# Replacing residues in a nanobody against a STY0301 family protein

The target is a STY0301 family protein from Massilia: MRTICTRLVHSLASLAFSPLAAVAADNVTCPSEIQQSSLKLVDVPGQWTPHVARPIFLHGAGAAAGPPDSHGQLKPENSTYAEGKTSWKVTYNLEGDFPRGKWLECSYGTLNQLILSKRLPNTTSTCKVSYRKGEHAGQNNVDIACR

The starting nanobody, numbered sequentially along its chain: EVQLLESGGGLVQAGDSLRLSCAASGRTYSIFGMGWFRQAPGKEREFVAAIWWDGGSTYYADSVKGRFTISRDNAKNTVYLQMNSLKPEDTAIYYCAAGVNWGGPLSDDEGEYAYWGQGTQVTVSS

Structure prediction before any mutation:
């Protein structure tokens, strides 16, 4: 942010405000798995002994127009997926005012069995989500860049 | 909960066309894409086609490319499979499936589909 320096320059030369450099992408990282130690079964029926046998792996990420229980998941734009490819990208449009906030959701398991979510800055205008197939069935490596 | 109802199956001659429909009802806001799988007698169920809910991304098995077209009616939460130039090898039970993940375009992996229809029979005679 160069706001303070730019005001001083304007009084000297009327030099145009340099157009803001492209808004820097803000990298957001989903945890690659939810570890066994973070998973606890509660209210297990009597007679049964619970055990979490393995972690659950990151499958995807997406943007939402509200907290997770609001069902505000956005549909992506500009997918680059092509049949036979092992990597692809999707883009989420987040321009405008979102009364319940702009959110990123990280999903775990091929059927979105678990979700971790976090609030994004209100100024966020796009998120690009890049996928590559991971090592485990249903796992993807997911890179997120929001600006 | 989502329910899927297939229709449009039947008996046809080689070279004919058929159009399958799959209507989704219930918690349809959770659907991000739909696809078709088929299972011939004595064979494993195999992927046929899928469409992502933006209406733009479609995926086809090599065995049906150029002959089958998947499409979607957004207003009705319905997908269609237009099957042209049918061959005896296309004889199978055709299953509609719906996926709920944002992990990208729907995969040809059955494990990525949360909901399944009961299937509709397509029989192509020589």
């Amino acid at each position: 942010m160069r706001t303070i320096c730019t005001r001083l320059v304007h009084s000297l030369a009327s030099l145009a405000f340099s157009p803001l450099a492209a808004v820097a992408a803000d990298n957001v990282t989903c945890p690659s798995e939810i570890q066994q130690s973070s998973l606890k079964l509660v209210d297990v029926p009597g007679q049964w002994t619970p055990h979490v046998a393995r972690p659950i792996f990151l499958h995807g990420a997406g943007a939402a127009a509200g907290p997770p229980d609001s069902h505000g998941q956005l549909k992506p734009e500009n997918s680059t997926y092509a049949e036979g490819k092992t990597s692809w990208k999707v883009t989420y449009n987040l321009e405008g005012d979102f009364p319940r906030g702009k959110w990123l959701e990280c999903s775990y398991g091929t059927l979105n069995q678990l979700i971790l979510s976090k609030r994004l800055p209100n100024t966020t205008s796009t998120c690009k989500v890049s996928y590559r197939k991971g090592e485990h069935a249903g796992q993807n490596n997911v890179d997120i860049a929001c600006r | 909960e989502v329910q899927l109802l297939e229709s449009g199956g039947g008996l046809v001659q080689a070279g004919d066309s058929l159009r399958l429909s799959c209507a989704a009802s219930g918690r349809t806001y959770s659907i991000f894409g739909m696809g078709w799988f088929r299972q011939a007698p004595g064979k494993e169920r195999e992927f046929v086609a899928a469409i992502w809910w933006d209406g733009g991304s479609t995926y086809y098995a090599d065995s049906v490319k150029g002959r089958f077209t998947i499409s979607r009616d957004n207003a009705k939460n319905t997908v269609y499979l237009q099957m042209n130039s049918l061959k005896p090898e296309d004889t199978a039970i055709y299953y509609c499936a719906a996926g709920v993940n944002w992990g990208g375009p729907l995969s040809d992996d059955e494990g990525e589909y949360a909901y399944w229809g009961q299937g509709t029979q397509v029989t192509v005679s020589s």

All structures here are computed, and every verdict on binding comes from a predicted interface rather than a measurement.

## 1. F32S

The F32S mutant is predicted to bind more weakly than the starting design, which remains the current lead. In CDR1, F32 lies against the target's loop residues Q73 and K75. Serine keeps no stable contact, probably because it is too short to cover that surface.

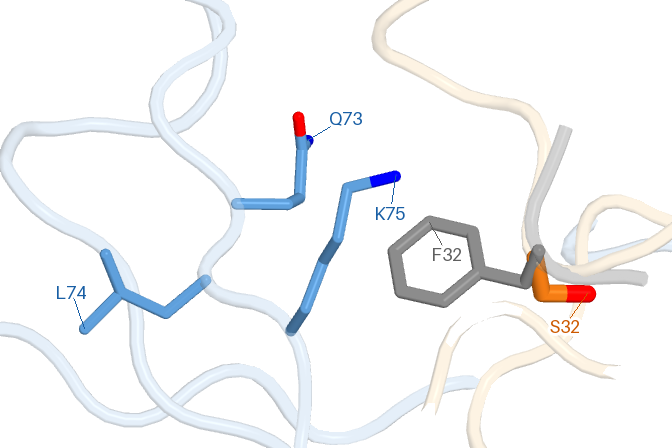
F32S beside target Q73, L74 and K75, with the old side chain gray, the new one orange and target residues blue. In every panel, a dashed line is a polar contact in that particular model; the text follows the consensus of the predictions, so the two can differ.

## 2. E112R

Compared with the current lead, E112R is expected to bind far worse. E112, in CDR3, hydrogen-bonds to target H59, whereas the arginine mutant cannot be placed reliably on the target. A longer side chain of opposite charge may suit neither H59 nor the nearby target K133.

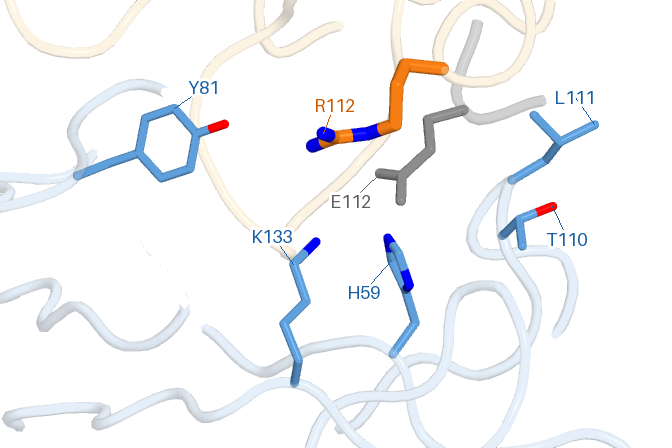
E112R with target H59, Y81, T110, L111 and K133.

## 3. W52V

The predicted interface of W52V is likely much poorer than the current lead's. The CDR2 tryptophan rests on target P76 and V90, and with valine no dependable binding mode emerges. Valine is still hydrophobic, so the large indole ring itself seems to matter.

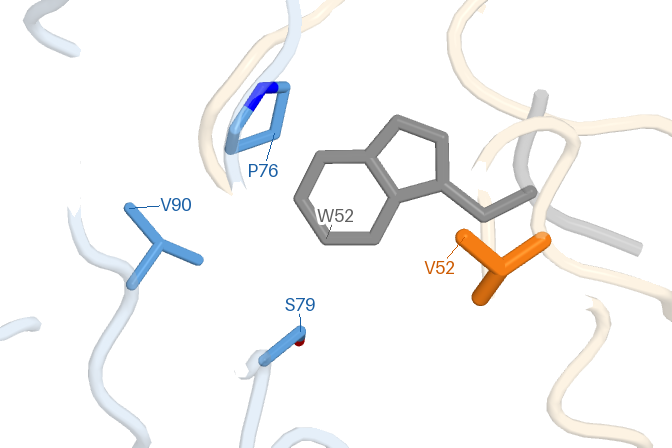
W52V with target P76, S79 and V90.

## 4. G99R

The G99R mutant is predicted to bind more tightly and becomes the current lead. Neither residue holds a consistent target contact from this spot at the base of CDR3. Elsewhere, binder N101 gains a hydrogen bond to the backbone of target T110, and binder Y59 moves from target Y81 to K85. Replacing a flexible glycine may help set the loop's shape, but direct contacts do not explain the gain.

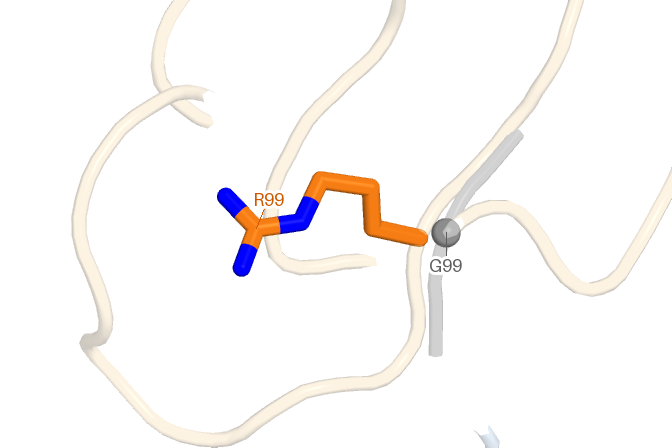
G99R, with no target residue close enough to be drawn.

## 5. V100F

Against the current lead, V100F binds worse in the prediction. Both CDR3 residues touch target L111 and make a backbone hydrogen bond to target N112, so the ring finds no new partner. Binder N101 gains contact with target N112, while binder L106 leaves target Y81. The extra bulk may nudge the loop.

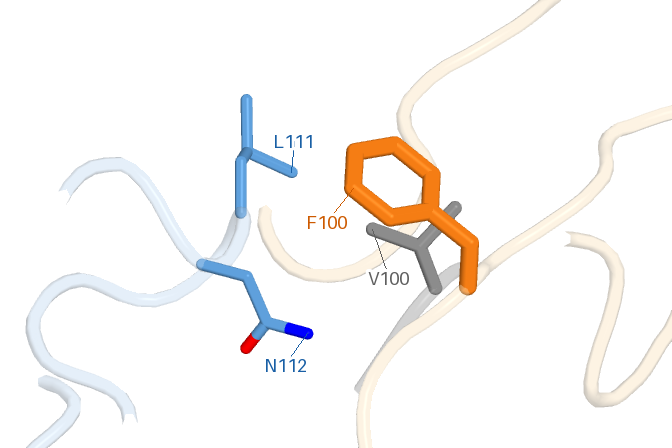
V100F with target L111 and N112.

## 6. E112Q

The modelled interface of E112Q is likely far worse than the current lead's. The glutamate now lies against target T110, while glutamine only grazes target H59 and T110. Binder Y59, W102 and L106 each lose a contact too. Because glutamine keeps the size and removes the charge, the carboxylate appears to be what counts.

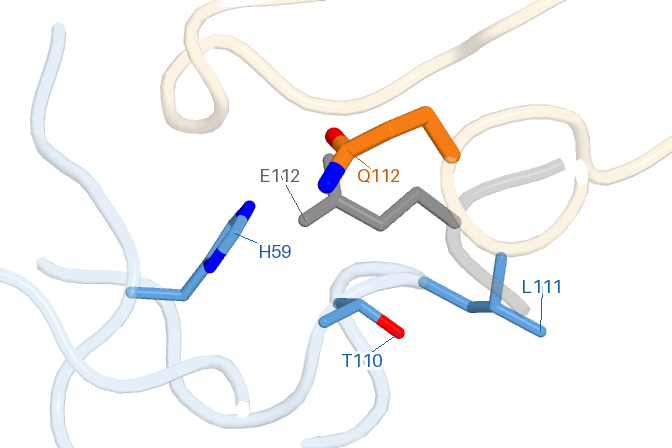
E112Q with target H59, T110 and L111.

## 7. L106E

The L106E mutant is predicted to bind less tightly than the current lead. This CDR3 position trades packing on target Y81 for a salt bridge with target K133. Binder W102 gains target V90 but loses A61 and S107. The new charge pair apparently does not repay the lost packing.

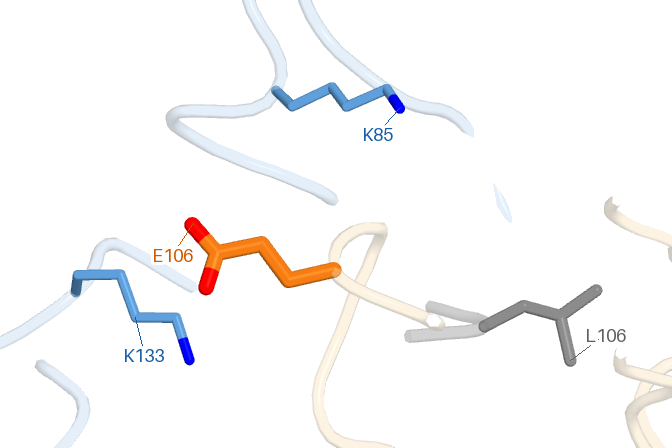
L106E with target K85 and K133, the old binder laid onto the new pose.

## 8. N101Y

Relative to the current lead, N101Y is expected to bind far better, and it takes over as lead with R99 retained. The CDR3 asparagine touches target H59 and T110, hydrogen-bonding to H59 and the T110 backbone. Tyrosine instead settles against target Q73 and I115. Binder F32 gains target Q73 and L74, and binder W102 gains target Y92, although binder G111 loses its backbone bond to target T110. A broad ring that covers more surface and helps seat its neighbors plausibly outweighs the lost hydrogen bonds.

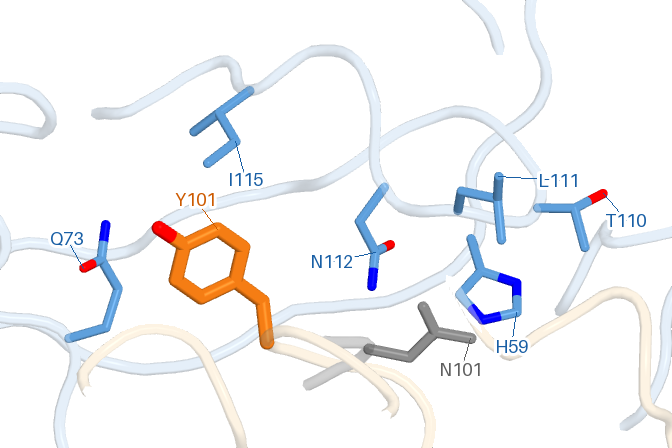
N101Y with target H59, Q73, T110, L111, N112 and I115.

## 9. P105S

The computed interface of P105S is likely much worse than the current lead's. The CDR3 proline sits on the target's strand residues S79, Y81 and W88, and the serine mutant has no reliable pose. Proline both restricts the backbone and fits well against aromatic rings, and serine probably gives up both advantages.

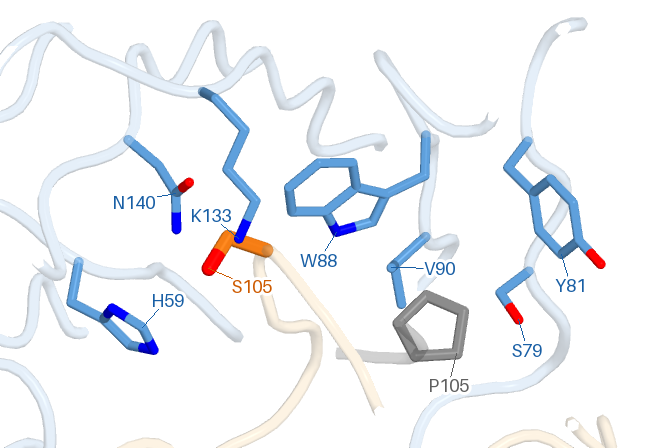
P105S laid onto the earlier design's pose, with target H59, S79, Y81, W88, V90, K133 and N140.

## 10. G103V

The G103V mutant is predicted to bind far more weakly than the current lead. In CDR3, the glycine backbone hydrogen-bonds to target W88 and Y131. Valine instead presses on target G60, A61 and N112, while binder Y29 and F32 lose contacts with target H71, Q73 and L74. Making room for a side chain seems to unseat other parts of the nanobody.

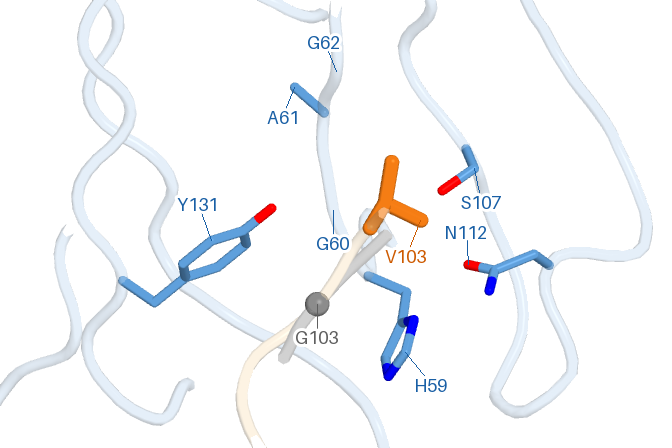
G103V with target H59, G60, A61, G62, S107, N112 and Y131.

## 11. F32Q

Versus the current lead, F32Q binds far worse in the model. F32 now spans the target loop from Q73 to P76, where glutamine finds no lasting contact. The pose shifts, and binder D54 and P105 lose their packing on target S79. Together with the serine result, this suggests that polar side chains cannot stand in for the ring.

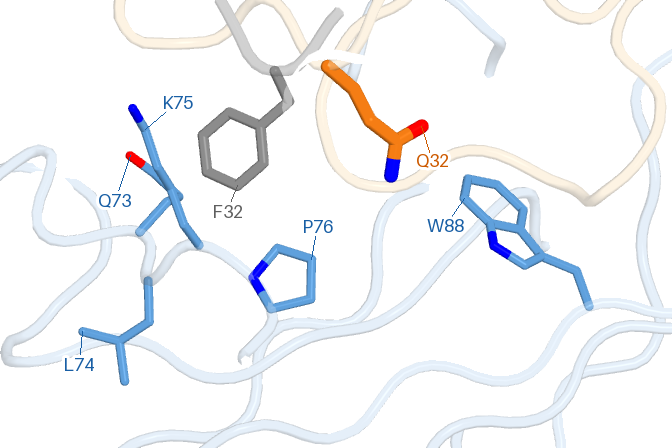
F32Q with target Q73, L74, K75, P76 and W88.

## 12. P105A

The predicted interface of P105A is likely far poorer than the current lead's. Without the proline on target S79, Y81 and W88, the complex again has no trustworthy arrangement. Alanine is nonpolar, so serine's hydroxyl is unlikely to explain the earlier loss, and the missing proline ring is the common factor.

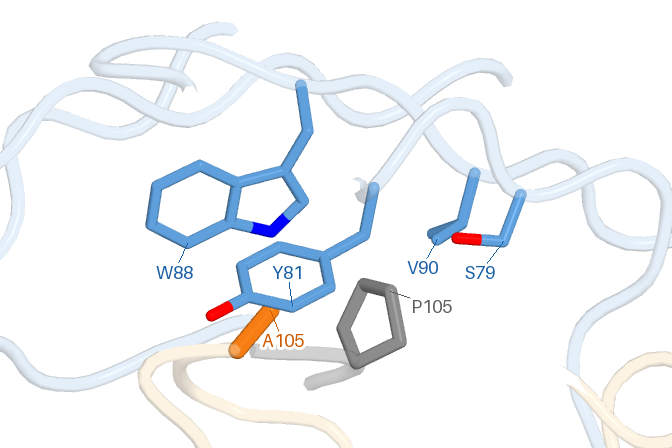
P105A with target S79, Y81, W88 and V90.

## 13. E112Y

The E112Y mutant is expected to bind much more weakly than the current lead. Here E112 touches target H59 and T110 and forms a salt bridge with target K133. Tyrosine leaves the nanobody's placement uncertain. Positive, neutral polar and aromatic replacements all fare badly, which points to a need for negative charge.

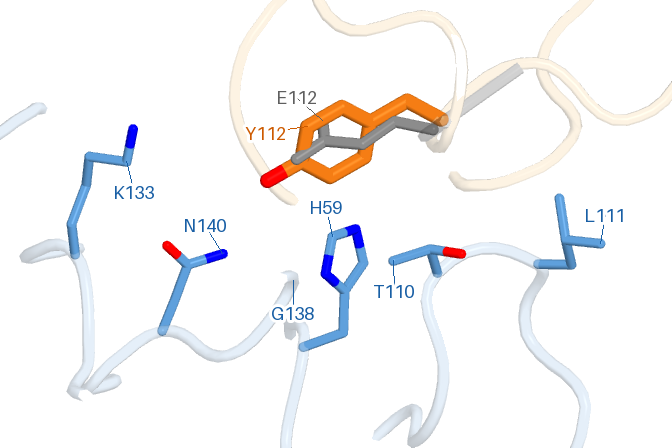
E112Y with target H59, T110, L111, K133, G138 and N140.

## 14. L106F

Compared with the current lead, L106F is predicted to bind far worse. Leucine nestles against target Y81, K85 and W88, whereas phenylalanine lands on target Y131, R132, K133 and N140. Binder F32 and D54 lose packing as well. Like glutamate, the ring leaves leucine's site, suggesting that shape matters along with hydrophobicity.

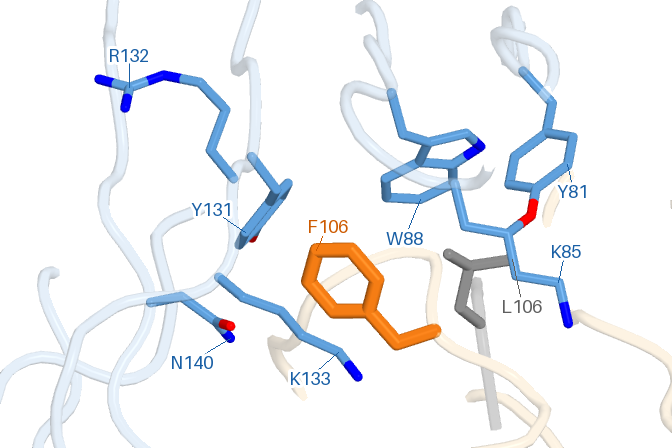
L106F with target Y81, K85, W88, Y131, R132, K133 and N140.

## 15. D54S

The modelled interface of D54S is likely much worse than the current lead's. In CDR2, D54 lies against target P76, N78 and S79 and hydrogen-bonds to both the side chain and backbone of S79. Serine instead touches target K75 and bonds to the P76 backbone, and binder P105 also loses target S79. A short hydroxyl apparently cannot replace the carboxylate's hold on this strand.

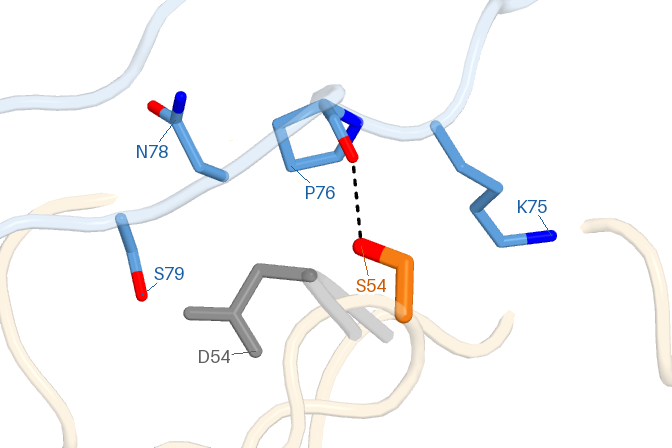
D54S with target K75, P76, N78 and S79.

## 16. F32L

The F32L mutant is predicted to bind more weakly than the current lead. Of the target stretch from Q73 to P76, leucine keeps only P76. Binder I31 and W53 pick up contacts on that loop, but binder D54 loses a hydrogen bond to target S79. The penalty is smaller than with glutamine, so nonpolar character may help, though full coverage seems to need the ring.

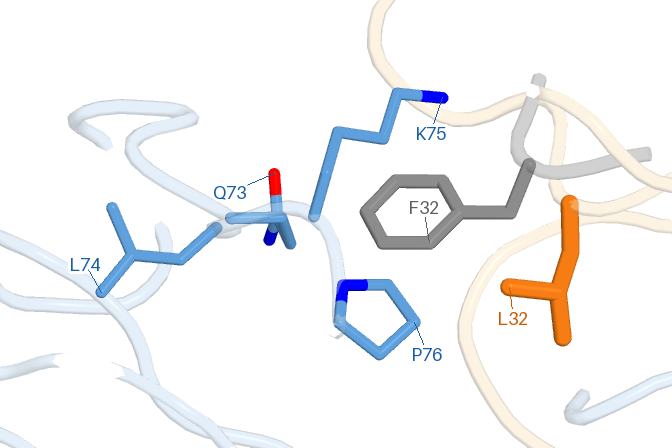
F32L with target Q73, L74, K75 and P76.

## 17. G103M

Against the current lead, G103M is expected to bind far worse. Methionine touches target G60 and A61 but lacks glycine's backbone bonds to target W88 and Y131. Binder Y101 loses target I115, and binder D54 loses packing on target N78 and S79. A flexible side chain is tolerated as poorly as branched valine, probably because space is so tight.

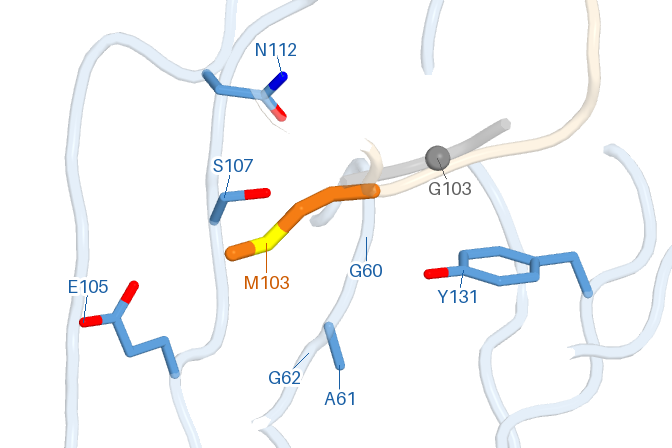
G103M with target G60, A61, G62, E105, S107, N112 and Y131.

## 18. W52H

The computed interface of W52H is likely far worse than the current lead's. W52 now only brushes target P76 and S79, yet the histidine mutant has no convincing pose. Such light contact does not explain the loss. Since valine also fares badly, tryptophan may support the nanobody's own loops.

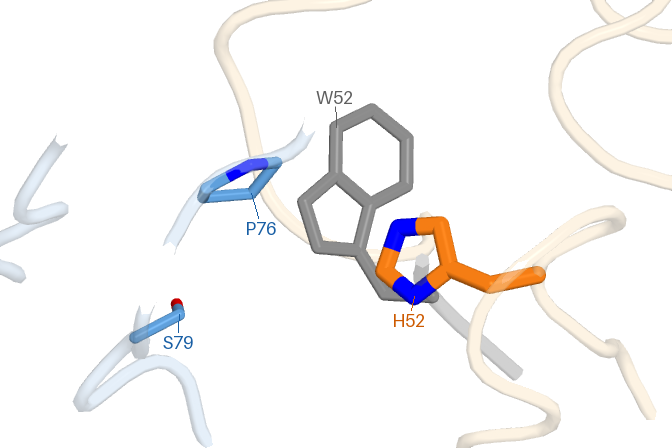
W52H with target P76 and S79.

## The resulting design

The best design overall is G99R/N101Y, which has a confidently modelled interface and is predicted to bind far better than the start.

Its sequence: EVQLLESGGGLVQAGDSLRLSCAASGRTYSIFGMGWFRQAPGKEREFVAAIWWDGGSTYYADSVKGRFTISRDNAKNTVYLQMNSLKPEDTAIYYCAARVYWGGPLSDDEGEYAYWGQGTQVTVSS

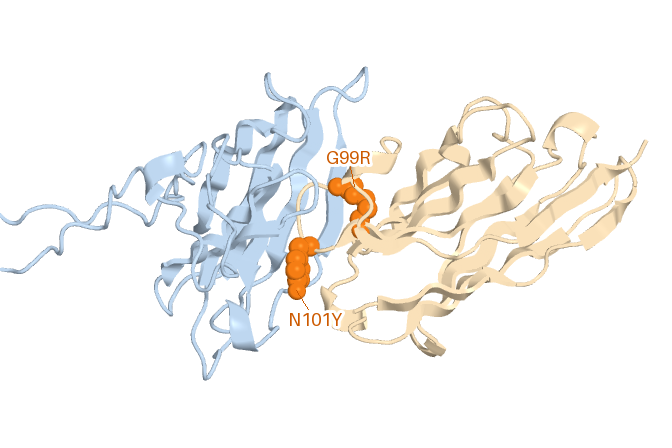
The final complex, with the target pale blue, the binder pale orange and the side chains that differ from the start as orange spheres.

## What this target wants

The predictions favor an interface built around CDR3, with tyrosine at binder position 101 against target Q73 and I115. Beside it, binder W102, never replaced here, covers target G60 to G62, Q73, Y92 and E105. They favor glycine at binder 103 for a close backbone approach, proline at 105 and leucine at 106 on target Y81 and W88, and glutamate at 112 facing target K133. Arginine at binder 99 appears to help indirectly, and valine is preferred to phenylalanine at 100.

Outside CDR3, they favor binder F32 across the target's Q73 to P76 loop, binder D54 hydrogen-bonded to target S79, and tryptophan at binder 52 despite its light contact.

The changes to avoid, by these predictions, are adding a side chain at binder 103, removing the charge at 112, and giving up the rings at 32, 52 or 105. A new salt bridge or a larger hydrophobic group is not expected to help when it displaces packing that already fits.